Researcher: The target is a phosphopantetheine attachment site domain from Propionibacteriaceae. Its sequence is MDEARKALMTAVEDVLYETDLSLANDDTLLKDLGANSIDRVDIIITAMNNLGIRCDLMSFQEARSIGEISEILAAQRA

The starting minibinder is SELEEALKEMKKEIAENFDDDDAFDAILEIKNVLPQYENILSTEKLYEAFKAALEKLKEKIEEKKKNGGSKSWKEIIAEVIKELIKIAKKLQ

A model of the two together, with the target as the first chain:
């Protein structure tokens, strides 16, 4: 879980560069950090690459928050 | 690369015309095709397939705008993905 969450937050920083993440938590939506639909896909793919995992991207359908995406990423590593 | 530019253009068309959540799901579906064929087809052949899919996407968006939107965005993406896979299989 912590590894998946860290990889996701690194991906957010890489894609959204100037976003302040100091107040972000598991309930924070990527949309609320300024991510449009393209950014959200790019963030997820970047996080997968950071973790060295590959999975069916449809697993992330309707995932919106840091916590939701992190749980899906962690499940792929289990 | 030309493949990356085609993918970028497809994402742009979807983001500009689809609702935000539909756009996210659609972009996921399109990007999910890439790993199925990237070790089978050359980059040039992948570009051919995605370029044709892009043209179909543009055509379907125009049809929806003209016809008052009888097809859902989800139906449009399904048709685009079907065409993409059909072409990728032919180039294999």
């Amino acid at each position: 879980m912590d590894e998946a969450r860290k990889a996701l937050m690194t991906a957010v920083e890489d894609v959204l560069y100037e976003t302040d993440l100091s107040l972000a938590n598991d309930d924070t939506l990527l949309k609320d950090l300024g991510a449009n639909s393209i950014d959200r896909v790019d963030i997820i793919i970047t996080a997968m690459n950071n973790l060295g995992i590959r999975c069916d991207l449809m697993s992330f359908q309707e995932a919106r928050s840091i916590g939701e995406i992190s749980e899906i990423l962690a499940a792929q590593r289990a | 690369s030309e493949l990356e530019e085609a993918l970028k253009e497809m994402k742009k068309e979807i983001a500009e015309n689809f609702d935000d959540d539909d756009a996210f799901d659609a972009i996921l579906e399109i990007k999910n095709v890439l790993p199925q064929y990237e070790n089978i087809l050359s980059t040039e052949k992948l570009y051919e397939a995605f370029k044709a899919a892009l043209e179909k996407l543009k055509e379907k968006i125009e049809e929806k705008k003209k016809n008052g939107g009888s097809k859902s965005w989800k139906e449009i993406i399904a048709e685009v993905i079907k065409e993409l896979i059909k072409i990728a299989k032919k180039l294999q």

What is the site like?

Modeller: It is mostly helical, with hydrophobic target residues such as I38, V41 and L57 among charged ones such as R40, D56 and R64. The binder meets it mainly through helix 2. All structures and outcomes here are predicted, not measured.

Researcher: Mutations are always in the binder. Suppose I claim A15->H + K31->E binds better than the starting design. Do you agree?

Modeller: Yes, it is predicted to bind better, and becomes the current lead. H15 keeps alanine's contact with target I38 and reaches N36 too. E31 rests against target V41 and I45, which lysine only grazed, though it sits near the like-charged D42. Either closer fit could explain the gain.

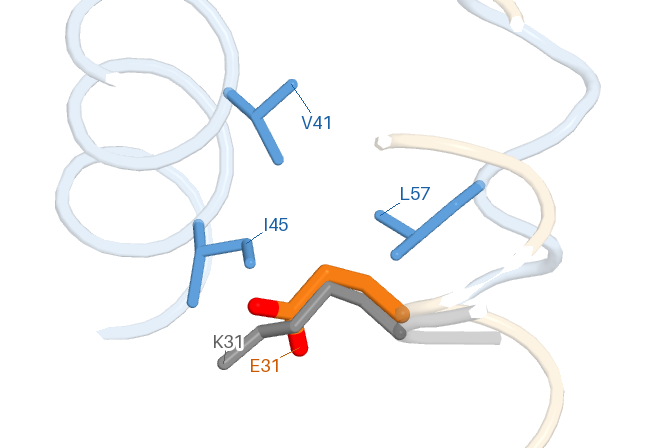
K31->E beside target V41, I45 and L57, with the old side chain gray, the new one orange and target residues blue. Dashes in these pictures mark polar contacts in a single prediction; the description keeps to bonds found in a majority of the models.

Researcher: If the current lead acquires D21->E + N32->V, which way does binding move?

Modeller: Downward, in the prediction. E21 keeps the salt bridges to target R40 and R64. V32 touches target L57 and M58 but cannot make asparagine's hydrogen bonds to D56 and the L57 backbone, the likelier cost.

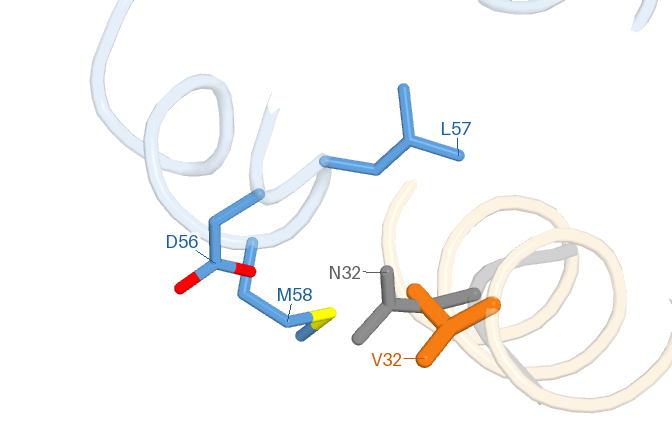
N32->V beside target D56, L57 and M58.

Researcher: Does I27->L + E29->W reduce affinity?

Modeller: Yes, predicted affinity falls. L27 keeps target S37 and I38 but loses V41, while W29 merely touches target M58 as glutamate did. Binder K11 also leaves target I38.

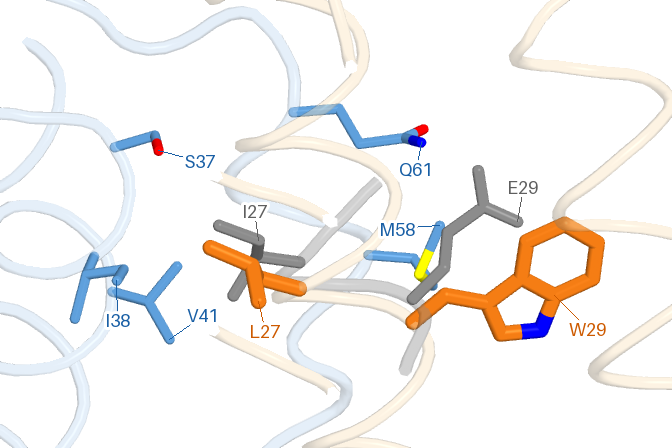
I27->L + E29->W beside target S37, I38, V41, M58 and Q61.

Researcher: Does I27->S + K74->F make the binder stick better?

Modeller: No, modelled binding worsens. Isoleucine covers target S37, I38 and V41, whereas the small, polar serine only brushes V41, probably leaving that patch underfilled. F74 loses lysine's faint contact with target E62.

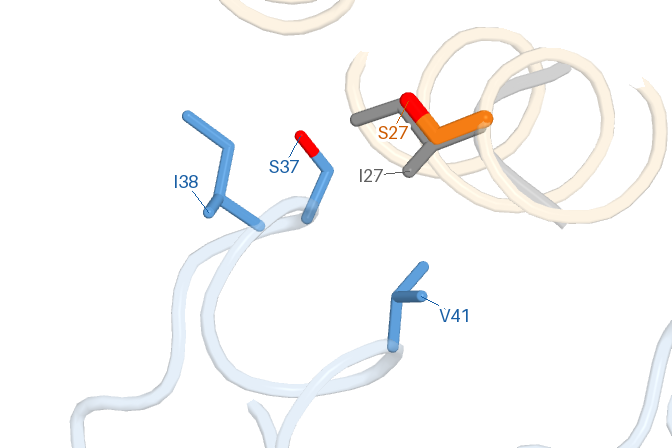
I27->S beside target S37, I38 and V41.

Researcher: I claim E48->K + W73->F beats the current lead. Agree?

Modeller: No, it is predicted to be about equal. These positions, in binder helices 3 and 4, have no lasting hold on the target before or after.

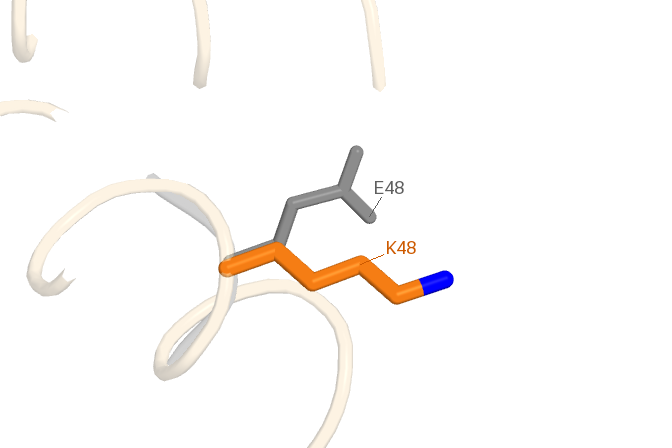
E48->K, with no target residue close enough to draw.

Researcher: Where would H15->Y + D21->E take binding?

Modeller: Probably nowhere; the prediction stays flat. Tyrosine's ring meets target N36 and I38 just as histidine's does. E21 lies along target R64 and keeps that salt bridge, but loses the one to R40.

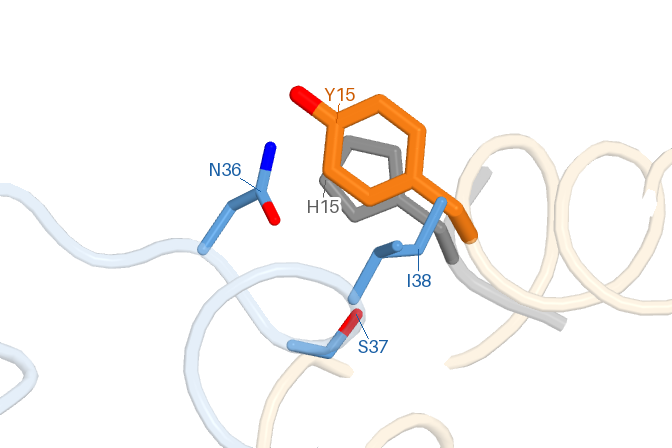
H15->Y beside target N36, S37 and I38.

Researcher: Does I27->L + K74->R weaken binding?

Modeller: Yes, computed affinity drops. This time leucine keeps target S37, I38 and V41, and R74 loses only a marginal touch on target E62. The contacts don't explain the drop, though isoleucine's branching may fit better.

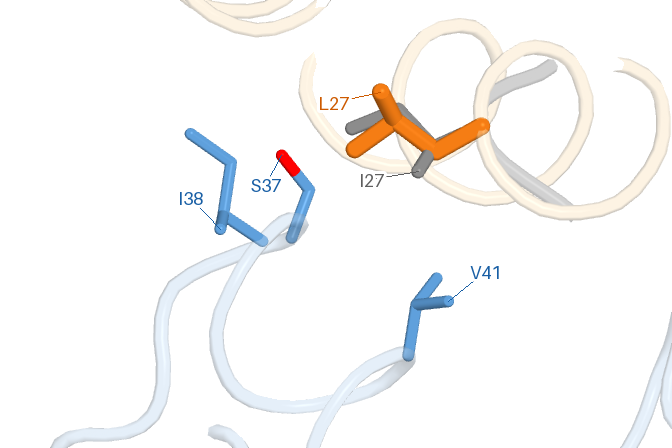
I27->L beside target S37, I38 and V41.

Researcher: Does D25->I improve binding?

Modeller: Yes, predicted binding improves, and this mutant becomes the current lead. Aspartate touches target Q61 and hydrogen-bonds to the E62 backbone, but sits near E62's negative charge. Isoleucine only skims target M58, Q61 and R64, while binder F24 gains target Q61 and binder L28 gains target M58. Relieved repulsion and snugger neighbours plausibly outweigh the lost bond.

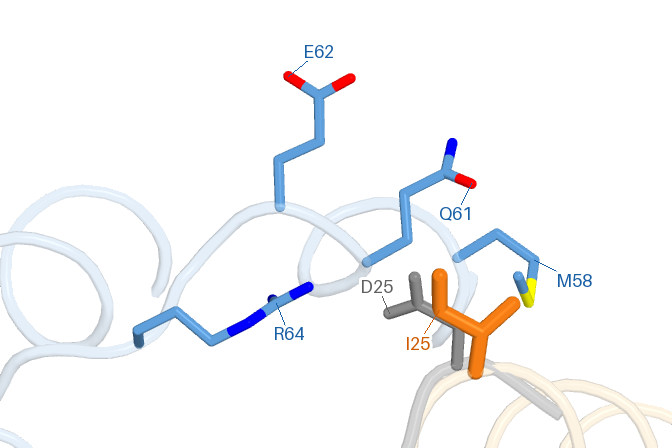
D25->I beside target M58, Q61, E62 and R64.

Researcher: My next claim is that I25->S + N32->Y binds better. Agree?

Modeller: No, it is predicted to bind worse. Y32 leans on target M58, giving up the hydrogen bonds to D56 and L57, as valine did. S25 only grazes target Q61, and binder L28 trades target M58 for L57. Either mutation could contribute.

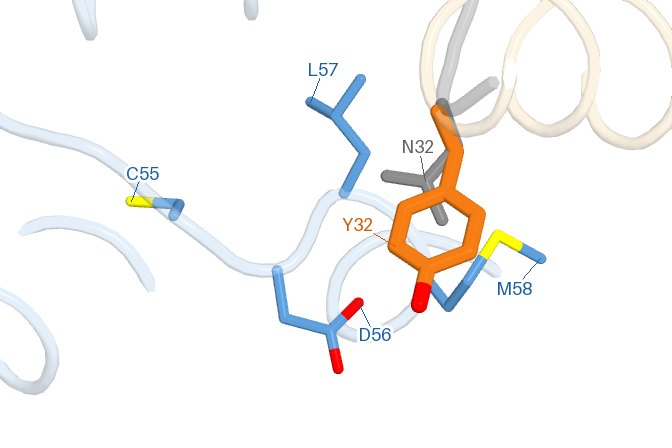
N32->Y beside target C55, D56, L57 and M58.

Researcher: If the current lead takes D21->E + E29->Q, where does binding go?

Modeller: Upward, the prediction says, making this the current lead. The longer E21 keeps the salt bridges to target R40 and R64 and also lies against R64. Q29 still touches target M58 but sheds a charge, which may suit that nonpolar neighbour. Earlier mutants carrying E21 showed no gain, so Q29 may matter, but neither is isolated.

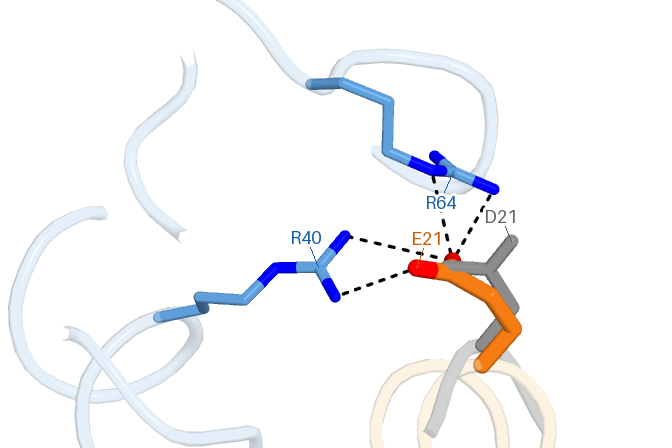
D21->E beside target R40 and R64.

Researcher: Does L7->I + K12->R lower affinity?

Modeller: No, predicted affinity holds steady. Binder position 7 stays off the target, and R12 skims target I38 as lysine does. Binder D20 gains a backbone hydrogen bond to target S37, without evident benefit.

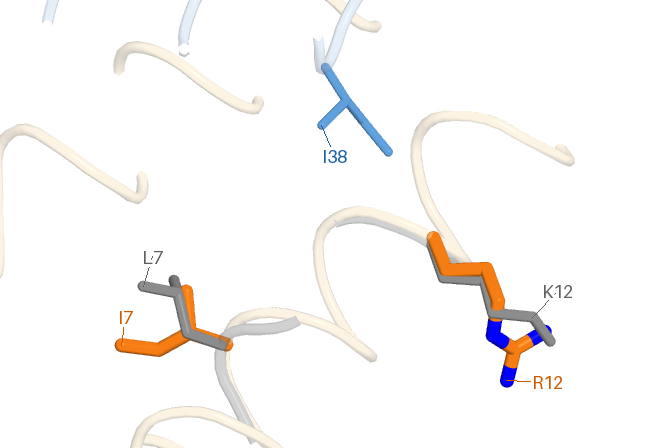
L7->I + K12->R, with target I38.

Researcher: Does L7->I + P35->L tighten binding?

Modeller: Yes, modelled binding improves, and both mutations join the current lead. Proline hardly reaches target R54, whereas L35 rests against it and makes a backbone hydrogen bond with it. I7 remains off the target. It and the returning bond between binder D20 and target S37 also featured in the previous, neutral mutant, so L35 is the likelier cause.

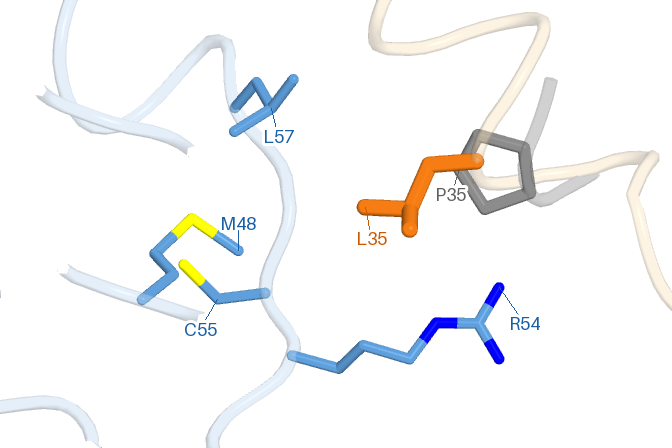
P35->L beside target M48, R54, C55 and L57.

Researcher: Say I claim I27->W + N32->W is the better binder. Agree?

Modeller: No, it is predicted to be far worse. W27 keeps target I38 and V41 but loses S37. W32 spreads over target C55, D56 and L57 without asparagine's hydrogen bonds. Binder H15 slips off target I38, and binder L35 shifts from target R54 to L57, suggesting the bulky rings disturb the fit.

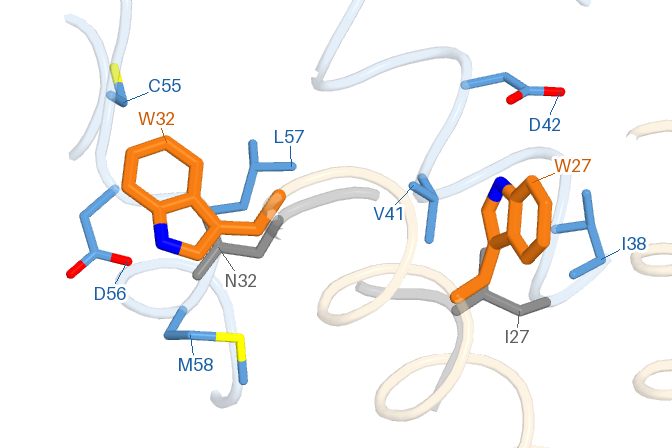
I27->W + N32->W beside target I38, V41, D42, C55, D56, L57 and M58.

Researcher: Which way would K12->N + D20->L move binding?

Modeller: Far downward in the prediction, and the mutant cannot be placed reliably on the target. In the current lead, K12 grazes target I38 and D20 makes a backbone hydrogen bond to target S37. Losing aspartate's polarity may matter, but the new contacts are unknown.

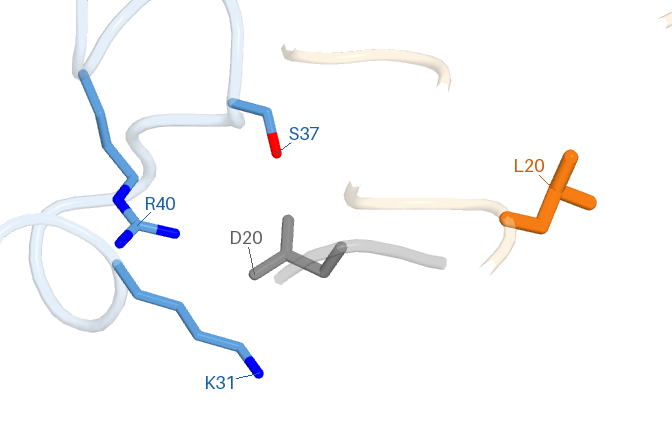
D20->L, laid onto the earlier design's pose, beside target K31, S37 and R40.

Researcher: Does A23->G cost affinity?

Modeller: No, computed affinity is about the same. Alanine and glycine both just brush target S37. Binder D20's backbone bond to that serine disappears, so the bond alone seems to count for little.

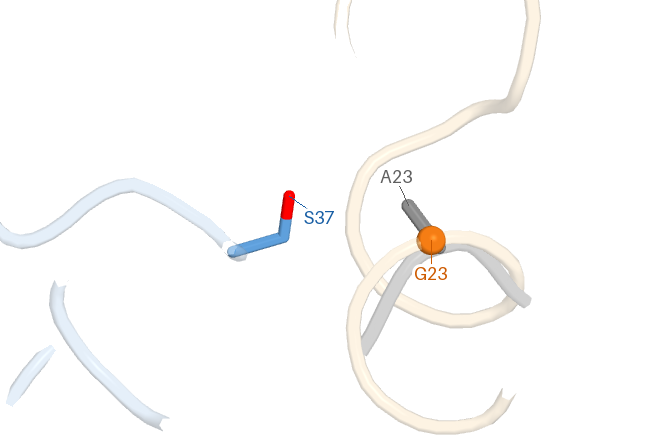
A23->G beside target S37.

Researcher: Does W73->R + I81->Y strengthen binding?

Modeller: No, predicted binding weakens. Neither helix 4 position engages the target before or after, and binder D20's bond to target S37 lapses again. The contacts explain little; the binder's own packing may suffer.

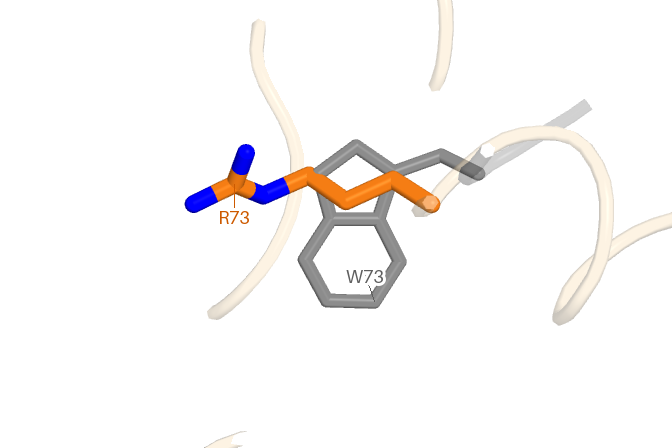
W73->R, with no target residue close enough to draw.

Researcher: Which design is best overall?

Modeller: The one carrying L7->I + A15->H + D21->E + D25->I + E29->Q + K31->E + P35->L. It is predicted to bind far better than the start, with a confidently modelled interface. Its sequence is SELEEAIKEMKKEIHENFDDEDAFIAILQIENVLLQYENILSTEKLYEAFKAALEKLKEKIEEKKKNGGSKSWKEIIAEVIKELIKIAKKLQ

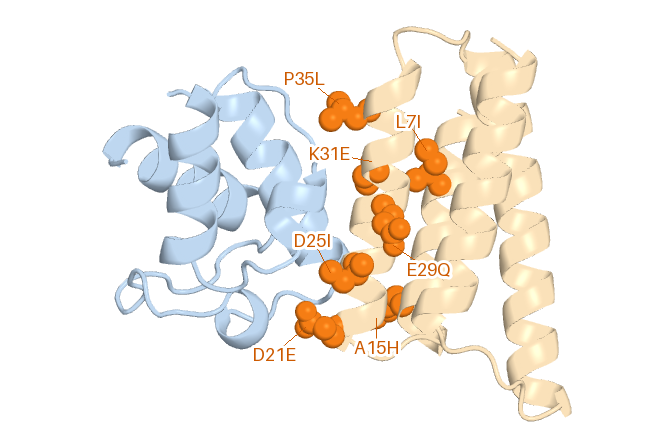
The final complex, with the target pale blue, the binder pale orange and side chains that differ from the start as orange spheres.

Researcher: So what does this target want from a binder?

Modeller: The predictions favor a hydrophobic centre on helix 2, with binder F24, I27 and L28 covering target I38, V41, I44, M58 and F60. F24 and L28 were never varied, but every mutant replacing I27 fared worse. So did every mutant replacing binder N32, whose amide hydrogen-bonds to target D56 and L57. Each of those mutants carried a second mutation.

Around that centre, they favor a ring at binder 15 against target N36 and I38, an acid at 21 facing target R64, uncharged residues at 25 and 29 near target Q61 and M58, glutamate at 31 against target V41 and I45, and leucine at 35 against target R54. Only I25's benefit is isolated. They disfavor aspartate at 25, tryptophans at 27 and 32 together, and the paired changes K12->N + D20->L and W73->R + I81->Y.